# Designing a minibinder against a Nocardioides DUF6801 protein

A lone tyrosine stands out in this site, the only aromatic side chain in a surface made largely of leucine, isoleucine, glycine and asparagine. The target is a DUF6801 domain-containing protein from Nocardioides, and the sequence shown may be just one domain of it.

Target: MPEITPTRRTVIRTAAWSVPAVTVAAAAPAFATSPPGGEVTYQTLTKTFRFNPVILGNVNTDPANIVVVNVTATVPLEVPRGATAAPVQTESTVTIPAGLAGILGGLILGNPATVEGTSVSTTTLSGAYSGESITNLTIPRTPFTNGSALSLTASGSGAEGLTIPAGNPTGAVTLTLDPPQSQLQGRNAAGNPTNPTPYASQLSPIATEDYTLGTFTIV

Starting 66-residue minibinder: SLRELEEYFKKDFKGFLEEVLTNYREYFTDDQLENIKKYLDKGKPPIPRLMYFAIILLIKQKMINQ

In silico complex, binder last:
Amino acid sequence: MPEITPTRRTVIRTAAWSVPAVTVAAAAPAFATSPPGGEVTYQTLTKTFRFNPVILGNVNTDPANIVVVNVTATVPLEVPRGATAAPVQTESTVTIPAGLAGILGGLILGNPATVEGTSVSTTTLSGAYSGESITNLTIPRTPFTNGSALSLTASGSGAEGLTIPAGNPTGAVTLTLDPPQSQLQGRNAAGNPTNPTPYASQLSPIATEDYTLGTFTIV
Amino acid sequence: SLRELEEYFKKDFKGFLEEVLTNYREYFTDDQLENIKKYLDKGKPPIPRLMYFAIILLIKQKMINQ
Repeated sequence: MPEITPTRRTVIRTAAWSVPAVTVAAAAPAFATSPPGGEVTYQTLTKTFRFNPVILGNVNTDPANIVVVNVTATVPLEVPRGATAAPVQTESTVTIPAGLAGILGGLILGNPATVEGTSVSTTTLSGAYSGESITNLTIPRTPFTNGSALSLTASGSGAEGLTIPAGNPTGAVTLTLDPPQSQLQGRNAAGNPTNPTPYASQLSPIATEDYTLGTFTIV
Repeated sequence: SLRELEEYFKKDFKGFLEEVLTNYREYFTDDQLENIKKYLDKGKPPIPRLMYFAIILLIKQKMINQ
């Protein structure tokens, strides 16, 4: 009869009673595991999220005013304990429906020829590791056509990589997108500002939406 | 006054926009006034409360900068 005894070793070996590698989290000497030798691997996640706009401190819940955010991010897939993952690379396209864009762009931003600015993309990490990933994004000058939807694309890299402690538990880490925040500047055809100060654009989560961007694994 | 504008908004959004275009033009650029007039001419603004708040904000910003 075949014995169905699962191996519980952290090292991939077939020996039944090998020395456990688990104590290596204590950095034991000669028989401890080597430092995690694997490379950080990466994935590209693309997901679309929906938000209610927050205008002048008030959440607007009309479905016609839903703001759509498409996120493409290069994030870890697997991160060995003790390793440092590269800063997150993010591209985000925010699409503002025409009615809302007519008020935001046509009035609040001063009916500009172009819109530009900055955005902050924050993701919350949970599971085997807890924390935040913050990326400052740049919105290049983008044509504004009053009467049409406004799509703004922001991109950037996080300031710092993510270091996973050598003693960190293994397992899944869930990435959850926080509502993005933007600062928007309109400009006329001559390049002069059409709003006196950058406008802080805010979004609010929709209770029935899933803001999970994806997961990665600490190994 | 901004209090009077609020009373126009509460009673009749069309009347609110007409009051803005008549007595509050100095707080807006020509491009903004043209945009406001398009909403008045069409008769159905997409987001009346948002437009009210945006107009009030723009007026207040000009008042402070004087």

All structures and effects here are computed by comparing predicted interfaces, and none is measured. Each trial mutates the binder and is judged against the baseline, the best design so far.

## Binder helices 3 and 4

The starting design has no reliable docked position, so P48, in helix 4, has no known partners. What is your call on P to D at position 48: keep, cut or indifferent?

Indifferent; predicted binding is flat, and the baseline stays. The variant finds no dependable pose either, so there are no contacts to interpret.

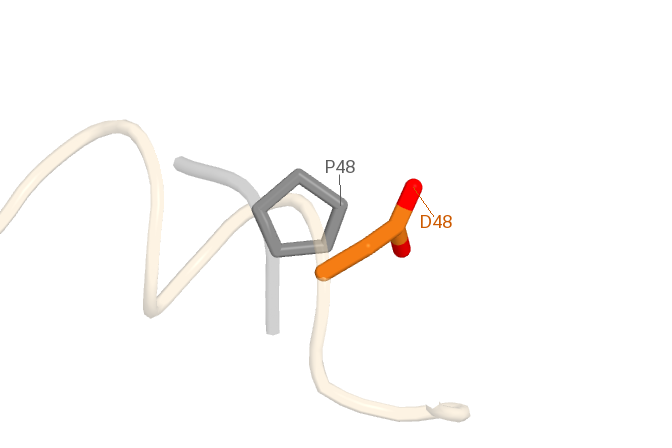
P to D at position 48 has no target residue close enough to draw; in the close-ups, old side chains are gray, new ones orange and target residues blue. In every panel, a dashed line is a polar contact in that particular model; the description keeps to bonds found in a majority of the models.

D31, in helix 3, likewise has no partners that can be assigned. What is your verdict on D to A at position 31: tighter, looser or the same?

Tighter, by prediction, and this becomes the baseline. The binder now takes up a defined position, with the backbone of A31 hydrogen bonded to target N111. That bond needs no particular side chain, so the benefit may come from shedding a charge near the interface or from alanine's preference for helices.

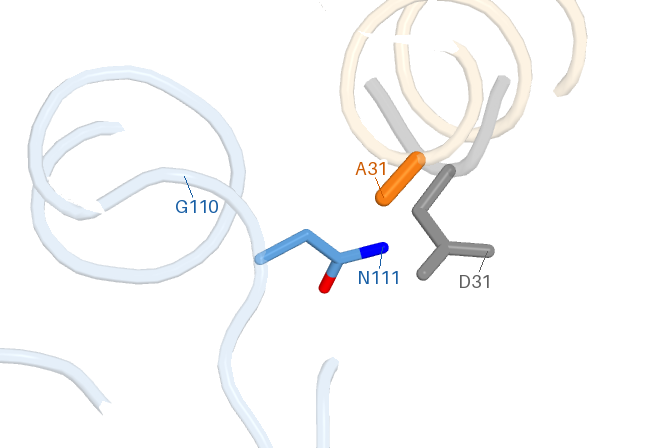
D to A at position 31 is shown with target G110 and N111.

## Helix 4 and the target's leucines and isoleucines

L50, in helix 4, rests against target I55, N60 and I103. Does L to T at position 50 cost anything in binding?

No; modelled binding holds, and the baseline keeps its leucine. T50 still meets I103, gives up I55 and N60, and hydrogen bonds to target N65. The new polar contact may offset the lost packing.

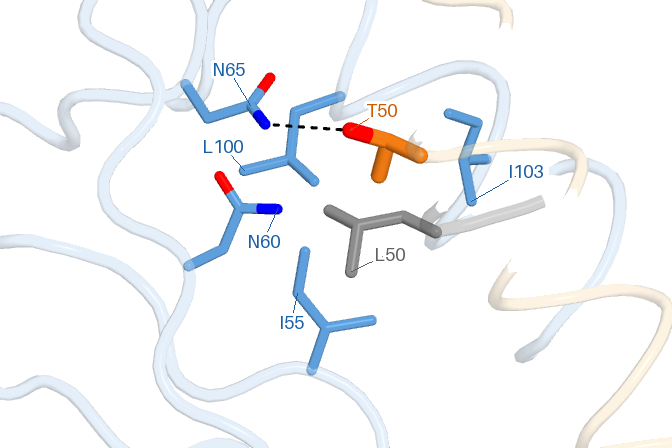
L to T at position 50 is shown with target I55, N60, N65, L100 and I103.

Farther along that helix, L58 lies against target L107. Can you tell whether L to N at position 58 damages the interface?

Yes, predicted binding suffers badly, and the mutation is dropped. The binder no longer docks reliably. Asparagine is close to leucine in size, but its amide needs hydrogen bond partners, which a leucine side chain on the target cannot offer.

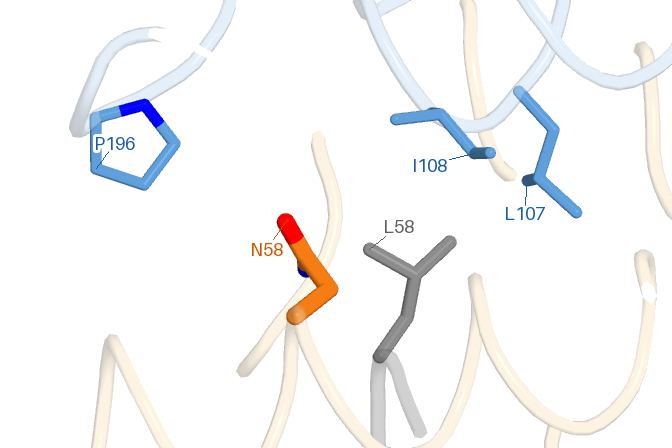
L to N at position 58 is shown with target L107, I108 and P196.

Also in helix 4, I47 touches target N65, G99, L100 and I103, while M51 touches I103 and L107. How do I to L at position 47 and M to F at position 51, made together, change affinity?

They leave predicted affinity about unchanged, and neither is kept. L47 retains only N65 and G99, while F51 has the same partners as the methionine. Elsewhere, binder N35 reaches target N111 and binder I55 reaches target L107. Both positions seem to tolerate another nonpolar residue, though opposing effects could be cancelling.

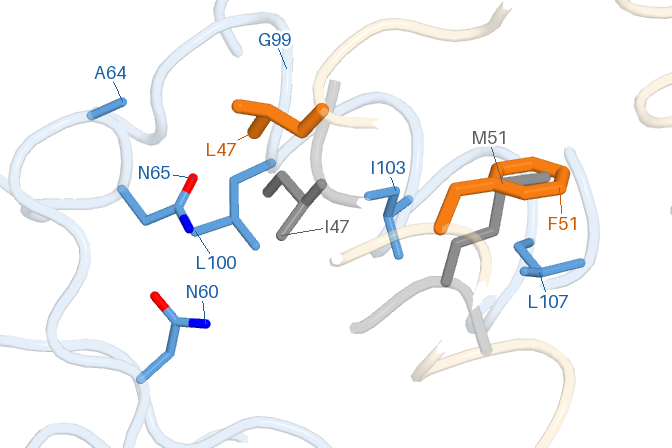
I to L at position 47 and M to F at position 51 are shown with target N65, G99, L100, I103 and L107.

A54, in helix 4, sets its methyl group against target I108. What is the likely effect of A to Q at position 54?

A large loss in predicted binding, so alanine stays. No trustworthy pose remains. An alanine in contact with the target suggests a close approach, which may leave no room for a long, polar glutamine.

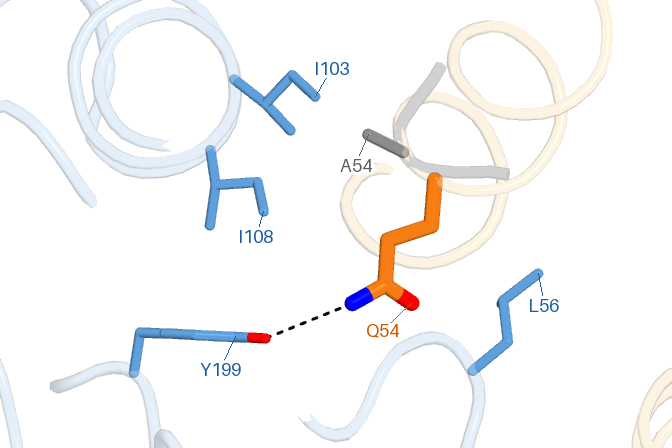
A to Q at position 54 is shown with target L56, I103, I108 and Y199.

The baseline still has M51 lying across target I103 and L107. Would you keep, cut or shrug at M to K at position 51?

Cut; predicted binding worsens sharply, and the docking becomes uncertain. Lysine is long and flexible like methionine, but it ends in a charge that is costly to bury. Since phenylalanine is tolerated in the paired trial, nonpolar character probably matters more here than exact shape.

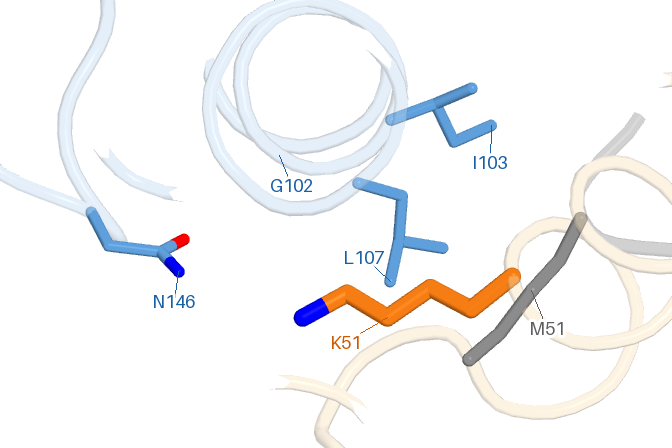
M to K at position 51 is shown with target G102, I103, L107 and N146.

L57, in helix 4, leans on L56 in a target loop. Is binding tighter, looser or the same with L to P at position 57?

Much looser in the model, and the baseline stands. The variant has no settled position on the target. Proline lacks the backbone NH that a helix needs, so distortion of helix 4 could matter as much as the lost leucine contact.

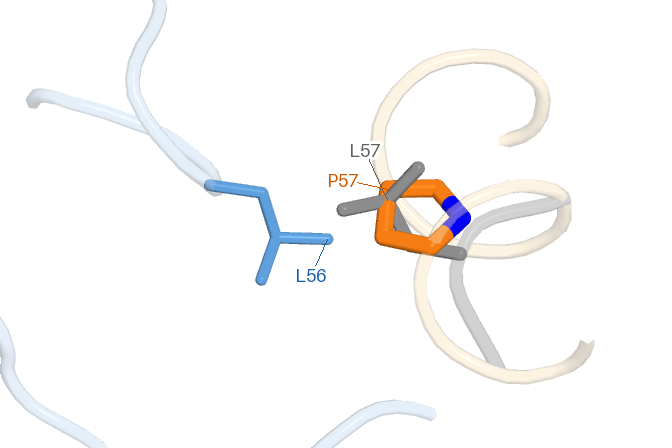
L to P at position 57 is shown with target L56.

Back at A54, the small side chain still faces target I108. Does A to D at position 54 cost anything in binding?

Yes, a great deal of predicted binding is lost, along with the pose, and the mutation is discarded. Aspartate is shorter than glutamine, yet it too is larger and more polar than alanine. Both results fit a snug, nonpolar spot, without separating size from polarity.

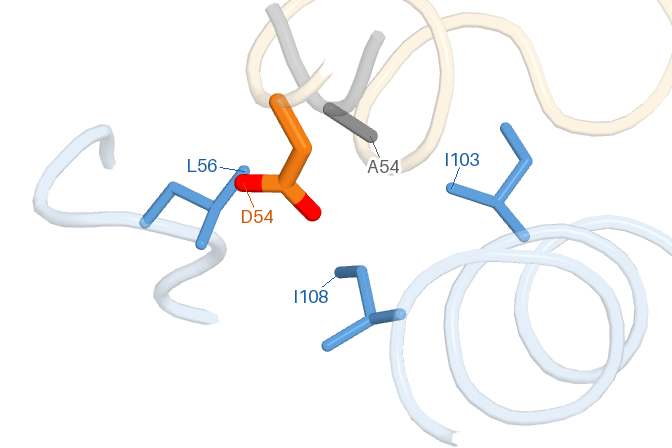
A to D at position 54, laid onto the baseline's pose, is shown with target L56, I103 and I108.

## Around the target's glycines

Q32, in helix 3, hydrogen bonds to the backbone of target L107 and rests on G110. Can you tell whether Q to F at position 32 harms the interface?

Yes, computed binding suffers severely, so glutamine stays. The variant cannot be placed with confidence. A phenyl ring cannot replace the amide's hydrogen bond, and its bulk may fit poorly against the target's backbone.

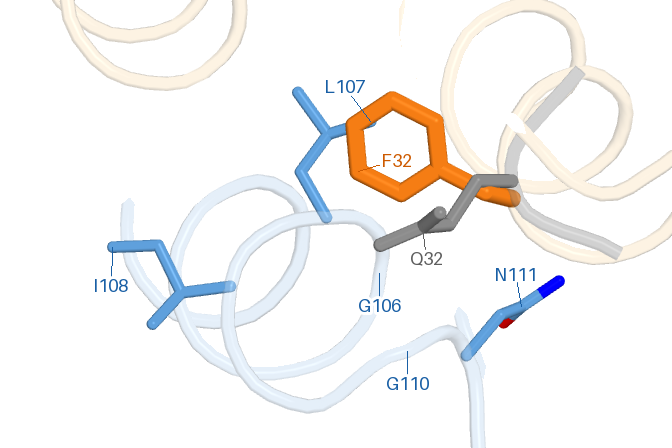
Q to F at position 32, laid onto the baseline's pose, is shown with target G106, L107, I108, G110 and N111.

In the binder's loops, T29 has no consistent target partner, and P46 sits against target G99. How do T to S at position 29 and P to E at position 46 together change affinity?

They raise predicted affinity, and both join the baseline. S29 only grazes target G110, and E46 only brushes G99. These faint contacts do not explain the gain, and neither mutation can be credited alone.

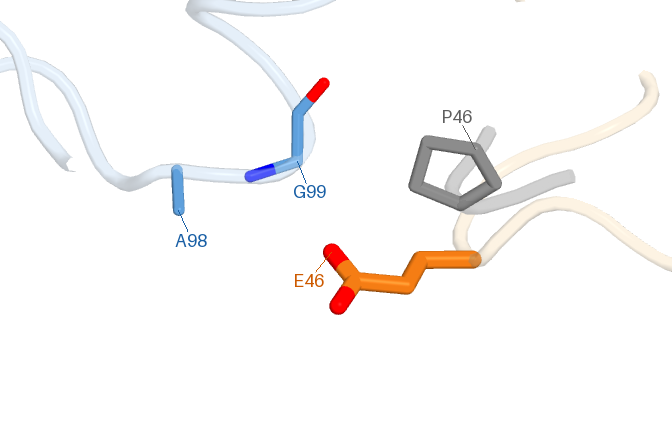
P to E at position 46 is shown with target A98 and G99.

## Helix 4, from position 50 to 58

L58 continues to rest on target L107. What is the likely effect of L to A at position 58?

A steep fall in predicted binding, and the mutation is set aside. Reliable docking disappears again. Alanine is nonpolar and suits a helix, so the likely problem is that it is too short to fill leucine's space.

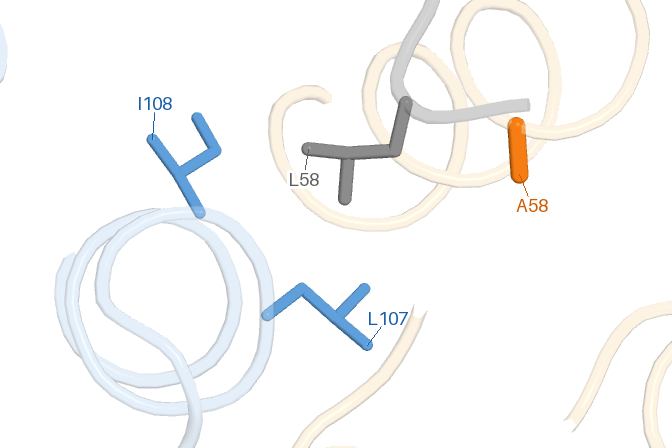
L to A at position 58, laid onto the baseline's pose, is shown with target L107 and I108.

The same leucine, packed against target L107, can also be exchanged for a ring. What is your call on L to F at position 58: keep, cut or indifferent?

Cut; modelled binding is far worse, with no dependable pose. Polar, smaller and bulkier replacements all fare badly here, which suggests that the position needs leucine's size and branched shape as well as its nonpolar surface.

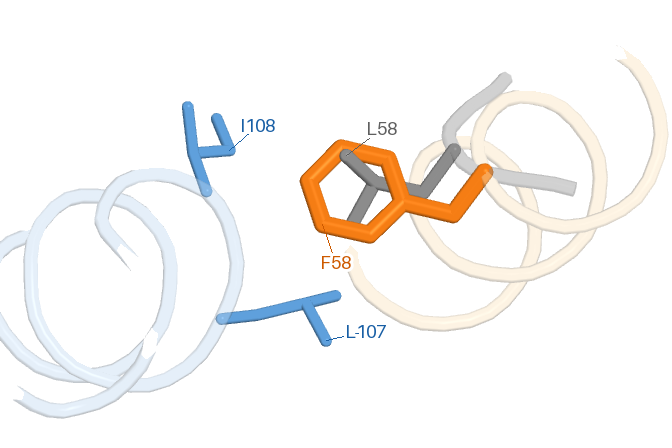
L to F at position 58 is shown with target L107 and I108.

F53 makes only glancing contact with target L56. What is your verdict on F to D at position 53: tighter, looser or the same?

Tighter, the prediction says, and D53 enters the baseline. It packs against target I55 and N58 and hydrogen bonds to N58. Elsewhere, binder N35 gains contact with target L107, binder L50 picks up target N60 and L100, and the A31 bond to N111 is lost. An underused ring seems to give way to a carboxylate with a polar partner, although the wider shifts may contribute.

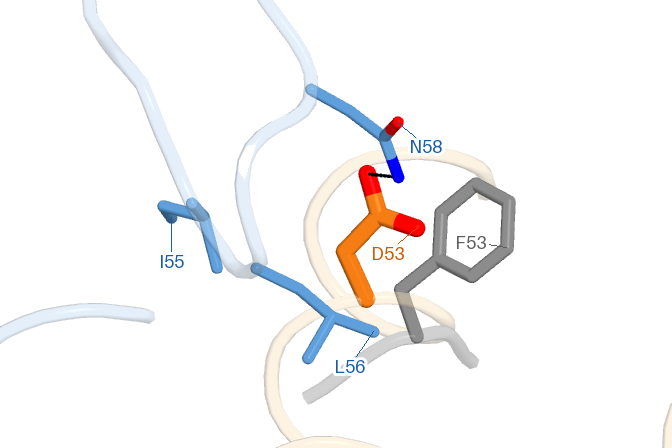
F to D at position 53 is shown with target I55, L56 and N58.

Binder I56 packs against target L56. Does I to V at position 56 cost anything in binding?

No, it gains predicted binding and becomes the baseline. V56 keeps the same partner. Binder Q32 now also packs on target L107, while binder N35 loses that contact. Binder E46 meets target A64 and forms a backbone hydrogen bond with N65. Trimming one carbon may let the binder settle a little differently, since the new contacts lie away from the mutation.

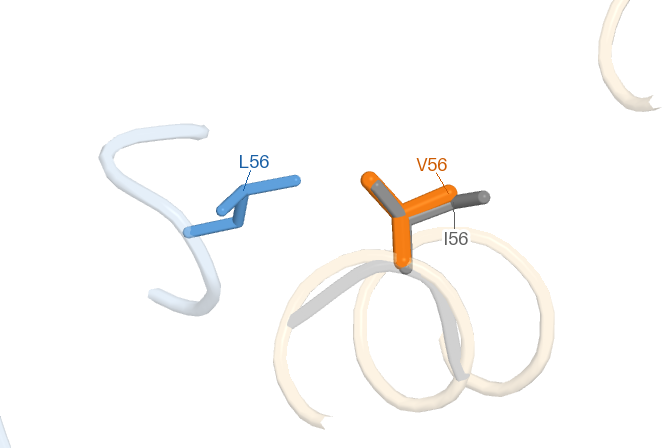
I to V at position 56 is shown with target L56.

L50 now touches target N60, N65, L100 and I103, and A54 still meets I108. Can you tell whether L to G at position 50, together with A to Y at position 54, damages the interface?

Yes, predicted binding drops heavily, and neither is kept. The binder loses its defined position. Glycine removes a well-packed side chain and can loosen a helix, while tyrosine adds bulk where other enlargements also fare badly. Either or both could be responsible.

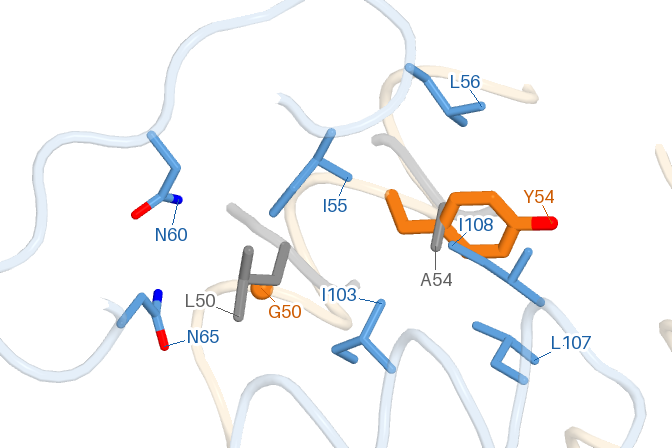
L to G at position 50 and A to Y at position 54 are shown with target I55, L56, N60, N65, I103, L107 and I108.

## The whole interface

The best design is the baseline reached with I to V at position 56. It also carries T to S at position 29, D to A at position 31, P to E at position 46 and F to D at position 53. Its predicted binding is far better than the starting design's, and its interface is modelled with confidence.

Final design: SLRELEEYFKKDFKGFLEEVLTNYREYFSDAQLENIKKYLDKGKPEIPRLMYDAIVLLIKQKMINQ

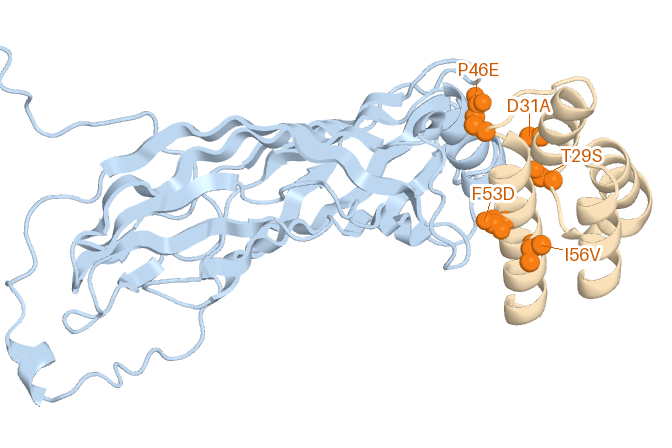
The final complex has the target in pale blue, the binder in pale orange and the side chains that differ from the start as orange spheres.

## What this target wants

The predictions favor a nonpolar helix face laid over target I103, L107 and I108. On the binder, that means leucine at 58, a small alanine at 54 and a sizeable nonpolar residue at 51. I47 and L50 extend this face and appear more tolerant of substitution. Binder I36 and Y39, never mutated here, add cover over target L107 and I103. Nearby, valine is preferred to isoleucine at binder position 56, and L57 reaches both target L56 and the site's lone tyrosine, Y199.

Around this core, the models favor polar residues with partners. Binder Q32 bonds to the backbone of target L107, N35 to the backbone of target G106 and to N146, and D53 to target N58. The backbone of binder E46 bonds to target N65, though E46 is only tested alongside S29. At position 31, alanine is preferred to aspartate.

The predictions argue against a charge at 51, larger or polar residues at 54, proline at 57, a phenyl ring at 32, and asparagine, alanine or phenylalanine in place of leucine at 58.